Student: The target is bacterial 4-oxalocrotonate tautomerase: MPITVTTPRGELTEVGERTILPALTEALIAASGATGNAFFTRIVGGTVHVLDPSAVYAGGVNRPVVMVELKLPNIGLPDAASRAAFIAAATDIVDACAVEGHDREDTWVNILNAPDGGWGIGGVAYTGEALIAAVGAAAQLADAR

The starting design is a 63-residue minibinder: SLHERQARGFAEAFREFMREFKAEMARRGPGLSVEEFARLFIRRLREAMREFAREFRREMRRQ

This is the structural model for those sequences.
């Protein structure tokens, strides 16, 4: 489940650039009810794209915006409440990783769900049903310990 | 639904974490390096999410 952060250089602190993905990962796992789930944790990944500030635009104007994109299988964060909770948490995480004076309105968070069967891992096209089963099996193994 | 209860519980736990973390930073004052801040933020966040998970699992067993 890729988390992509795109930011102009200078909008996140130097350490914020290294911190944001671990923090967003924890927030996604917790929001999904998957804390301690080895399978779910293993498939959360992400990238930070630090761009020249001249490459970042909003409203046709060169200015800083931090963009967070979350890609999920069809069954991920399935209701409006879970999506809203992650968006709020992700925005707070960006504020904590941003330089002083970062405008909260300049943090954009988008959630994109793949259609059923459009989730490829290791050459396998997962359905939502198959992912639920894999997450459930991993949760049962953790409880058995 | 289970997803709605999970979402509400997570949102409450995360807001509480942010409030508590901001209060801790205010008490410490401006003495942390950027790296110390980052390590503390992640550690406190992981602790808070583990605590939420334990409490939510206990609540689900009662229901």
């Amino acid at each position: 489940m890729p988390i992509t952060v795109t930011t102009p250089r200078g909008e996140l602190t130097e350490v914020g650039e290294r911190t944001i993905l671990p923090a967003l990962t924890e927030a996604l796992i917790a929001a999904s009810g998957a804390t301690g789930n080895a399978f779910f944790t293993r498939i959360v990944g992400g990238t930070v794209h630090v761009l020249d500030p001249s490459a970042v635009y909003a409203g046709g104007v060169n200015r800083p915006v931090v963009m967070v994109e979350l890609k999920l299988p069809n069954i991920g964060l399935p209701d409006a409440a879970s999506r809203a909770a992650f968006i709020a948490a992700a925005t707070d995480i960006v504020d904590a990783c941003a330089v002083e004076g970062h405008d909260r309105e300049d943090t954009w968070v988008n959630i994109l769900n793949a259609p059923d069967g459009g989730w490829g891992i290791g050459g396998v096209a997962y359905t939502g049903e198959a992912l639920i089963a894999a997450v459930g099996a991993a949760a049962q193994l953790a409880d058995a310990r | 639904s289970l997803h709605e209860r999970q979402a509400r519980g997570f949102a409450e736990a995360f807001r509480e974490f942010m409030r508590e973390f901001k209060a801790e930073m205010a008490r410490r004052g401006p003495g942390l390096s950027v790296e110390e801040f980052a390590r503390l933020f992640i550690r406190r966040l992981r602790e808070a999410m583990r605590e939420f998970a334990r409490e939510f699992r206990r609540e689900m067993r009662r229901q």

Where do they meet?

Tutor: The binder's two helices lie across alanine-rich target helices and nearby loops. All structures and outcomes here are computed, not measured.

Student: Binder Leu45 touches target Ala23 and Glu26. Would Leu45→Tyr tighten or loosen the grip?

Tutor: Loosen it greatly, the prediction says. No reliable pose emerges; perhaps the ring is too bulky here.

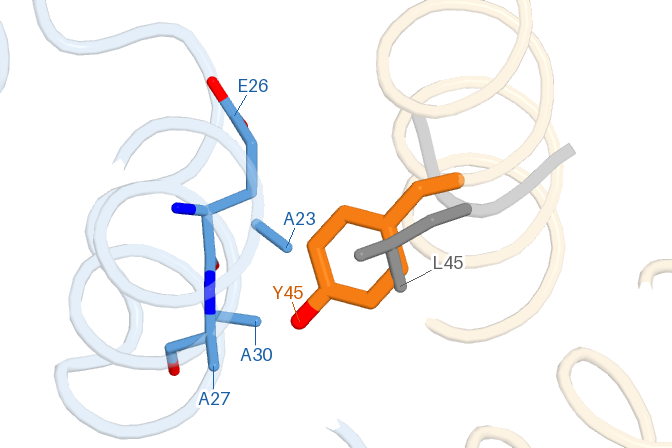
Leu45→Tyr, with the old side chain gray, the new one orange, and target Ala23, Glu26, Ala27 and Ala30 blue. Throughout, dashed lines are the polar contacts of just the one model drawn; the text goes by what most predictions agree on, which may be fewer bonds.

Student: Binder Phe10 covers target Ala27, Ala30, Ala31, Ala85 and Ala89. What's the likely effect of Phe10→Val?

Tutor: Likely a loss in predicted binding, with placement uncertain. Valine is probably too short to span those alanines.

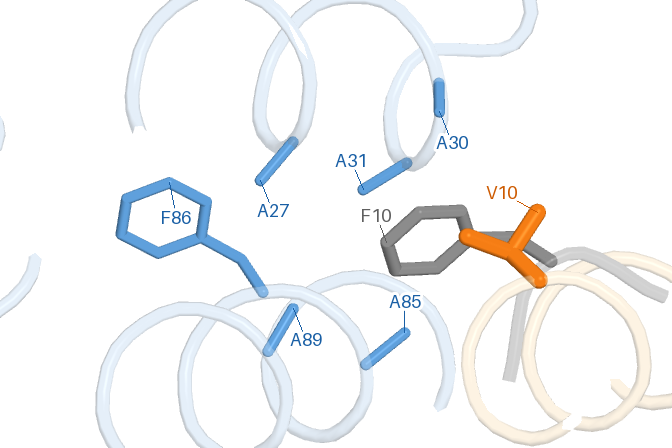
Phe10→Val near target Ala27, Ala30, Ala31, Ala85 and Ala89.

Student: Binder Phe14 meets target Ala89, Asp92 and Ile93. Is the Phe14→Leu mutant a stronger binder?

Tutor: No, it's predicted to be weaker. Its pose is unresolved, but leucine may fill less space than the ring.

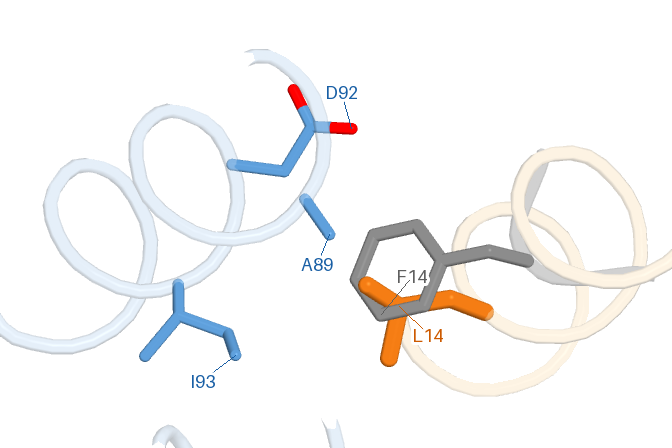
Phe14→Leu near target Ala89, Asp92 and Ile93.

Student: Binder Arg46 forms a salt bridge with target Glu26, and binder Arg57 grazes target Thr35. Is binding worse after Arg46→Met and Arg57→Val than in the running best?

Tutor: No, it's modelled as about the same, and neither change is kept. Met46 still touches target Glu26, while Val57 has no lasting contact. The bridge seems dispensable.

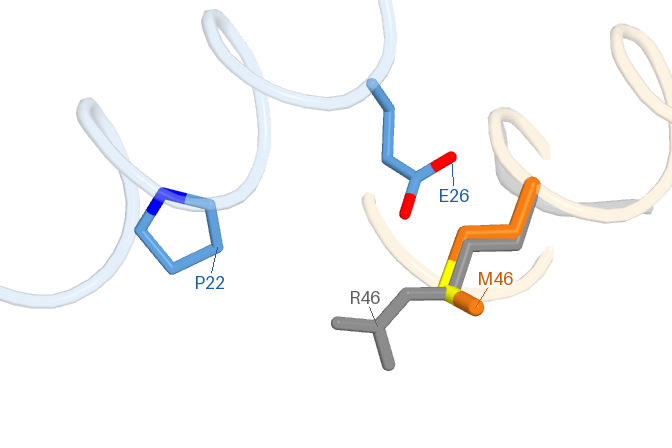
Arg46→Met near target Pro22 and Glu26.

Student: Binder Val34 rests on target Val15. Could Val34→Glu cost some grip?

Tutor: No, the predicted grip tightens greatly, making this the running best. Glu34 touches target Thr13 as well as Val15. Its carbon stem may preserve packing while its charged tip suits the interface's edge.

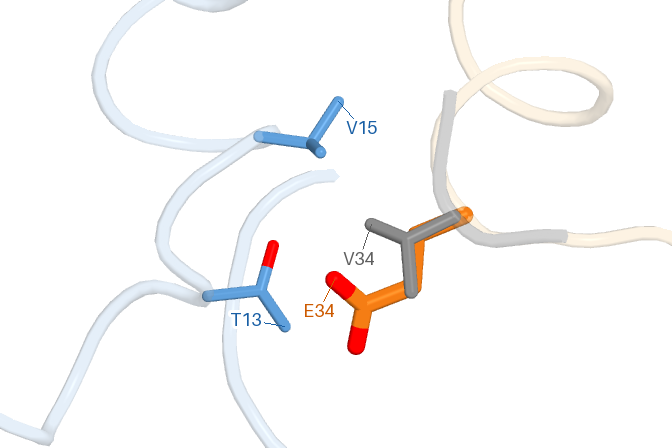
Val34→Glu near target Thr13 and Val15.

Student: Binder Glu34 now has those contacts, and binder Ala53 touches target Thr35. Would Glu34→Met with Ala53→Lys tighten or loosen the grip?

Tutor: Loosen it, by prediction. Lys53 hydrogen-bonds to target Thr35's backbone, but Met34 misses target Thr13, and binder Glu35 leaves target Val15. Losing the glutamate may outweigh the new bond, though neither change is isolated.

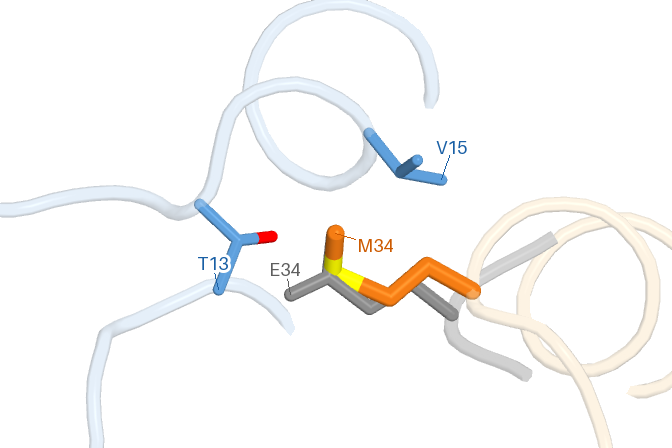
Glu34→Met near target Thr13 and Val15.

Student: Back to binder Phe14, against target Ala89, Asp92 and Ile93. Is the Phe14→Tyr mutant stronger?

Tutor: No, it's predicted to be far weaker, without a dependable pose. Burying the added hydroxyl could be costly.

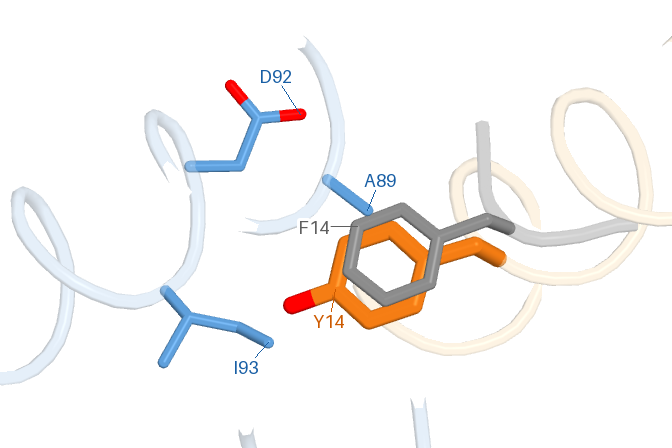
Phe14→Tyr near target Ala89, Asp92 and Ile93.

Student: With Glu34 in place, binder Leu45 still touches target Ala23 and Glu26. What's the likely effect of Leu45→Tyr now?

Tutor: Likely a large loss in computed binding. The pose is again unsettled, consistent with crowding.

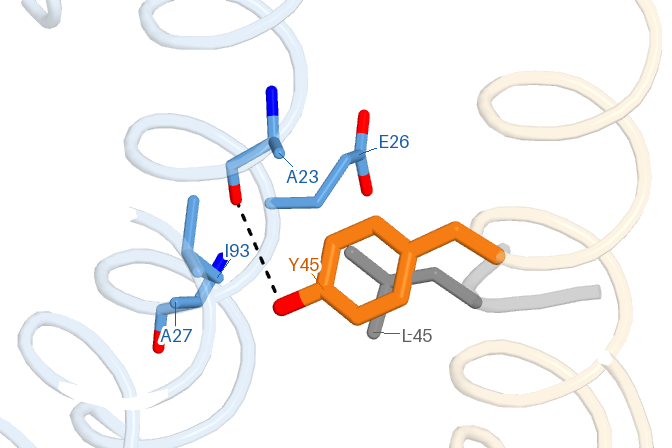
Leu45→Tyr near target Ala23, Glu26, Ala27 and Ile93.

Student: Binder Phe10 spans the target's alanines, and binder Ala11 brushes target Ala85. Is binding worse after Phe10→His and Ala11→Met?

Tutor: Yes, it's predicted to be far worse, with no trustworthy pose. Polar histidine may suit that nonpolar patch poorly, or methionine may crowd it.

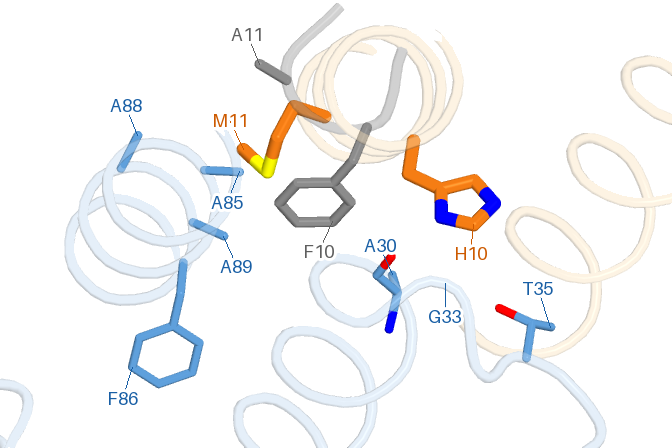
Phe10→His and Ala11→Met near target Ala30, Ala85, Phe86 and Ala89.

Student: Binder Ala7 sits against target Ala81 and Ser82, while binder Ala11 skims target Ala85. Could Ala7→Tyr with Ala11→Leu cost some grip?

Tutor: Yes, the modelled grip loosens sharply. Tyr7 adds target Ala31 and Asp79, and Leu11 meets target Ala85 and Ala88. However, binder His3, Met18 and Glu35 lose packing contacts, and binder Arg15 nears target Arg104, another positive charge. The added bulk probably shifts the binder.

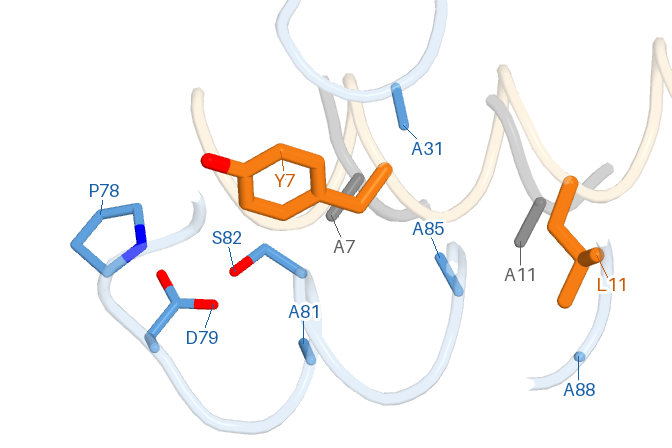
Ala7→Tyr and Ala11→Leu near target Ala31, Asp79, Ala81, Ser82, Ala85 and Ala88.

Student: Binder Ile42 contacts target Thr19, Pro22 and Ala23. Would Ile42→Ala tighten or loosen the grip?

Tutor: Loosen it greatly, in the prediction. Placement becomes uncertain; alanine probably leaves a gap in the packing.

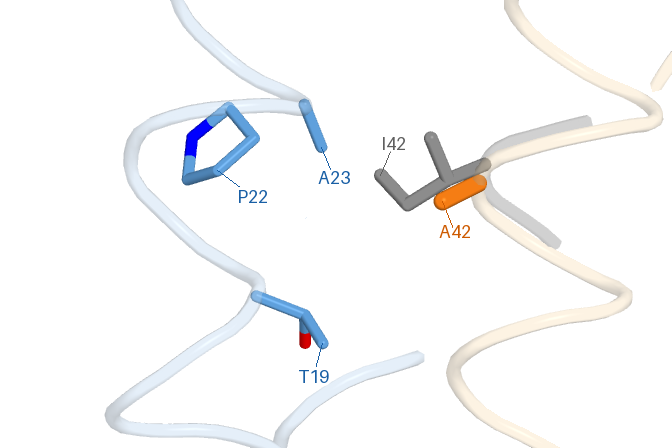
Ile42→Ala near target Thr19, Pro22 and Ala23.

Student: Binder Gln6 lies against target Gly33. Is the Gln6→His mutant stronger?

Tutor: Yes, it's predicted to be much stronger and becomes the running best. His6 touches target Ala31 and Gly33, although binder His3 leaves target Pro78. A flat ring may fit well against the backbone that glycine exposes.

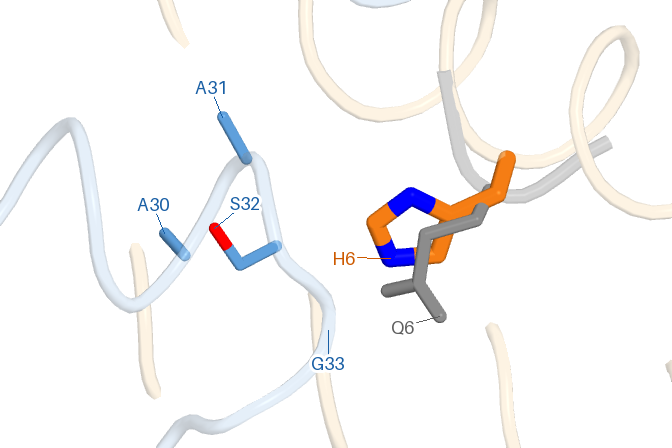
Gln6→His near target Ala30, Ala31, Ser32 and Gly33.

Student: Binder Leu45 remains on target Ala23 and Glu26. What's the likely effect of Leu45→Asn?

Tutor: Likely a large loss in predicted binding. Asn45 hardly reaches either residue, though binder His3 regains target Pro78. Asparagine seems too short and polar, whereas tyrosine seems too big.

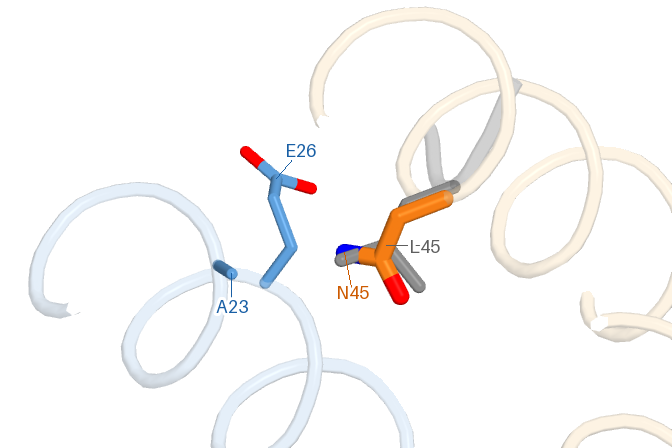
Leu45→Asn near target Ala23 and Glu26.

Student: Binder Arg43 has no persistent target contact. Is binding worse after Arg43→Glu?

Tutor: No, it's expected to be about the same, so Arg43 stays. Glu43 doesn't engage the target either, which probably explains the tolerance.

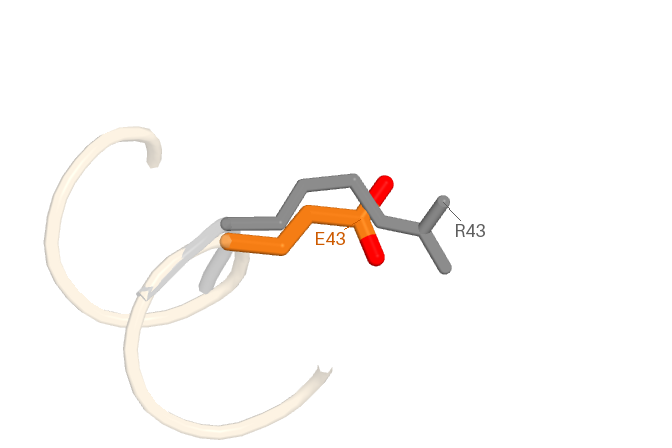
Arg43→Glu, with no target residue close enough to draw.

Student: Could Leu45→Tyr cost the His6 binder some grip, given leucine's contacts with target Ala23 and Glu26?

Tutor: Yes, the predicted grip again loosens sharply, with no clear pose. The ring apparently still doesn't fit.

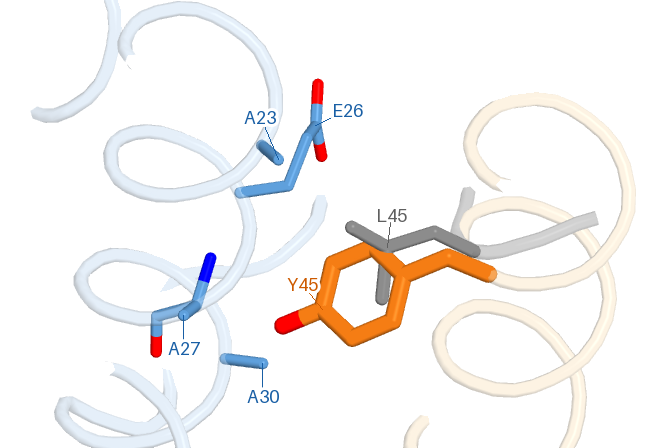
Leu45→Tyr near target Ala23, Glu26, Ala27 and Ala30.

Student: In the running best, Glu34 touches only target Val15. Would Glu34→Tyr tighten or loosen the grip?

Tutor: Loosen it greatly, as modelled. Tyr34 also touches target Val15, so contacts don't explain the loss. Glutamate's charge may be what matters.

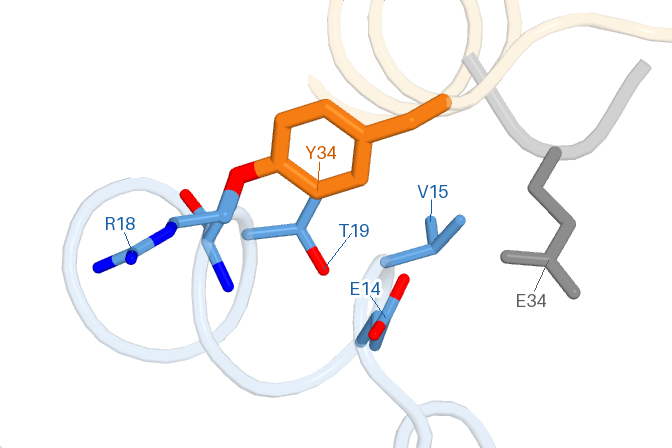
Glu34→Tyr near target Glu14, Val15, Arg18 and Thr19.

Student: Binder Phe14 still meets target Ala89, Asp92 and Ile93, and binder Phe37 grazes target Ala96. Is the mutant with Phe14→Trp and Phe37→Ile stronger?

Tutor: Yes, it's predicted to be stronger, and both changes stay. Trp14 keeps those contacts, reaches target Ala27 and hydrogen-bonds to target Asp92, while Ile37 makes no stable contact. Tryptophan may add surface while placing its polar group better than tyrosine does, but neither change can take sole credit.

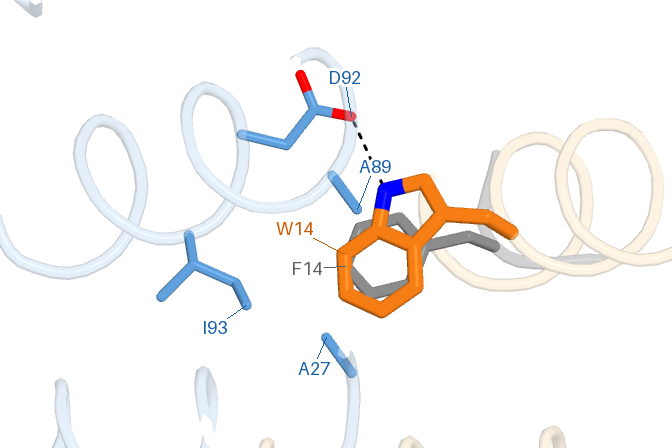
Phe14→Trp near target Ala27, Ala89, Asp92 and Ile93.

Student: Which design is best overall?

Tutor: The one carrying Gln6→His, Phe14→Trp, Val34→Glu and Phe37→Ile, predicted to bind far better than the start: SLHERHARGFAEAWREFMREFKAEMARRGPGLSEEEIARLFIRRLREAMREFAREFRREMRRQ

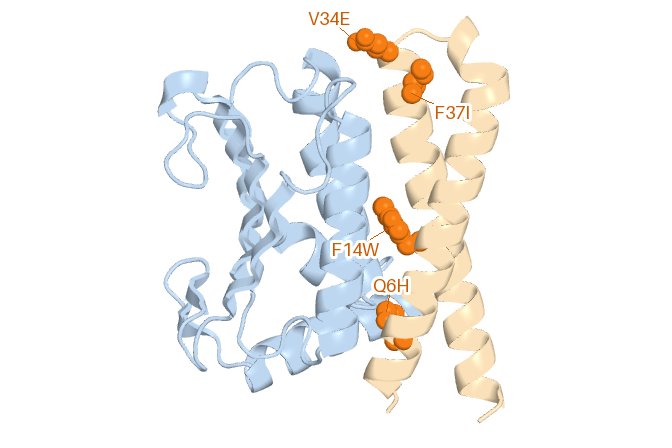
The final complex, with the target pale blue, the binder pale orange and changed side chains as orange spheres.

Student: What does this target want from a binder?

Tutor: The predictions favor closely fitted nonpolar packing on its helices: binder Phe10 across the alanines, a large aromatic at 14, Ile42 and medium-sized Leu45. At 14, tryptophan fares best, at least alongside Ile37. Around that core they favor histidine at 6 and glutamate at 34, while binder positions 43, 46 and 57 tolerate the changes tried.

They disfavor shrinking binder residues 10, 14 or 42, putting tyrosine at 14, 34 or 45, or putting asparagine at 45. They also argue against enlarging 7 and 11 together, or pairing His10 with Met11. Extra contacts alone don't ensure better predicted binding.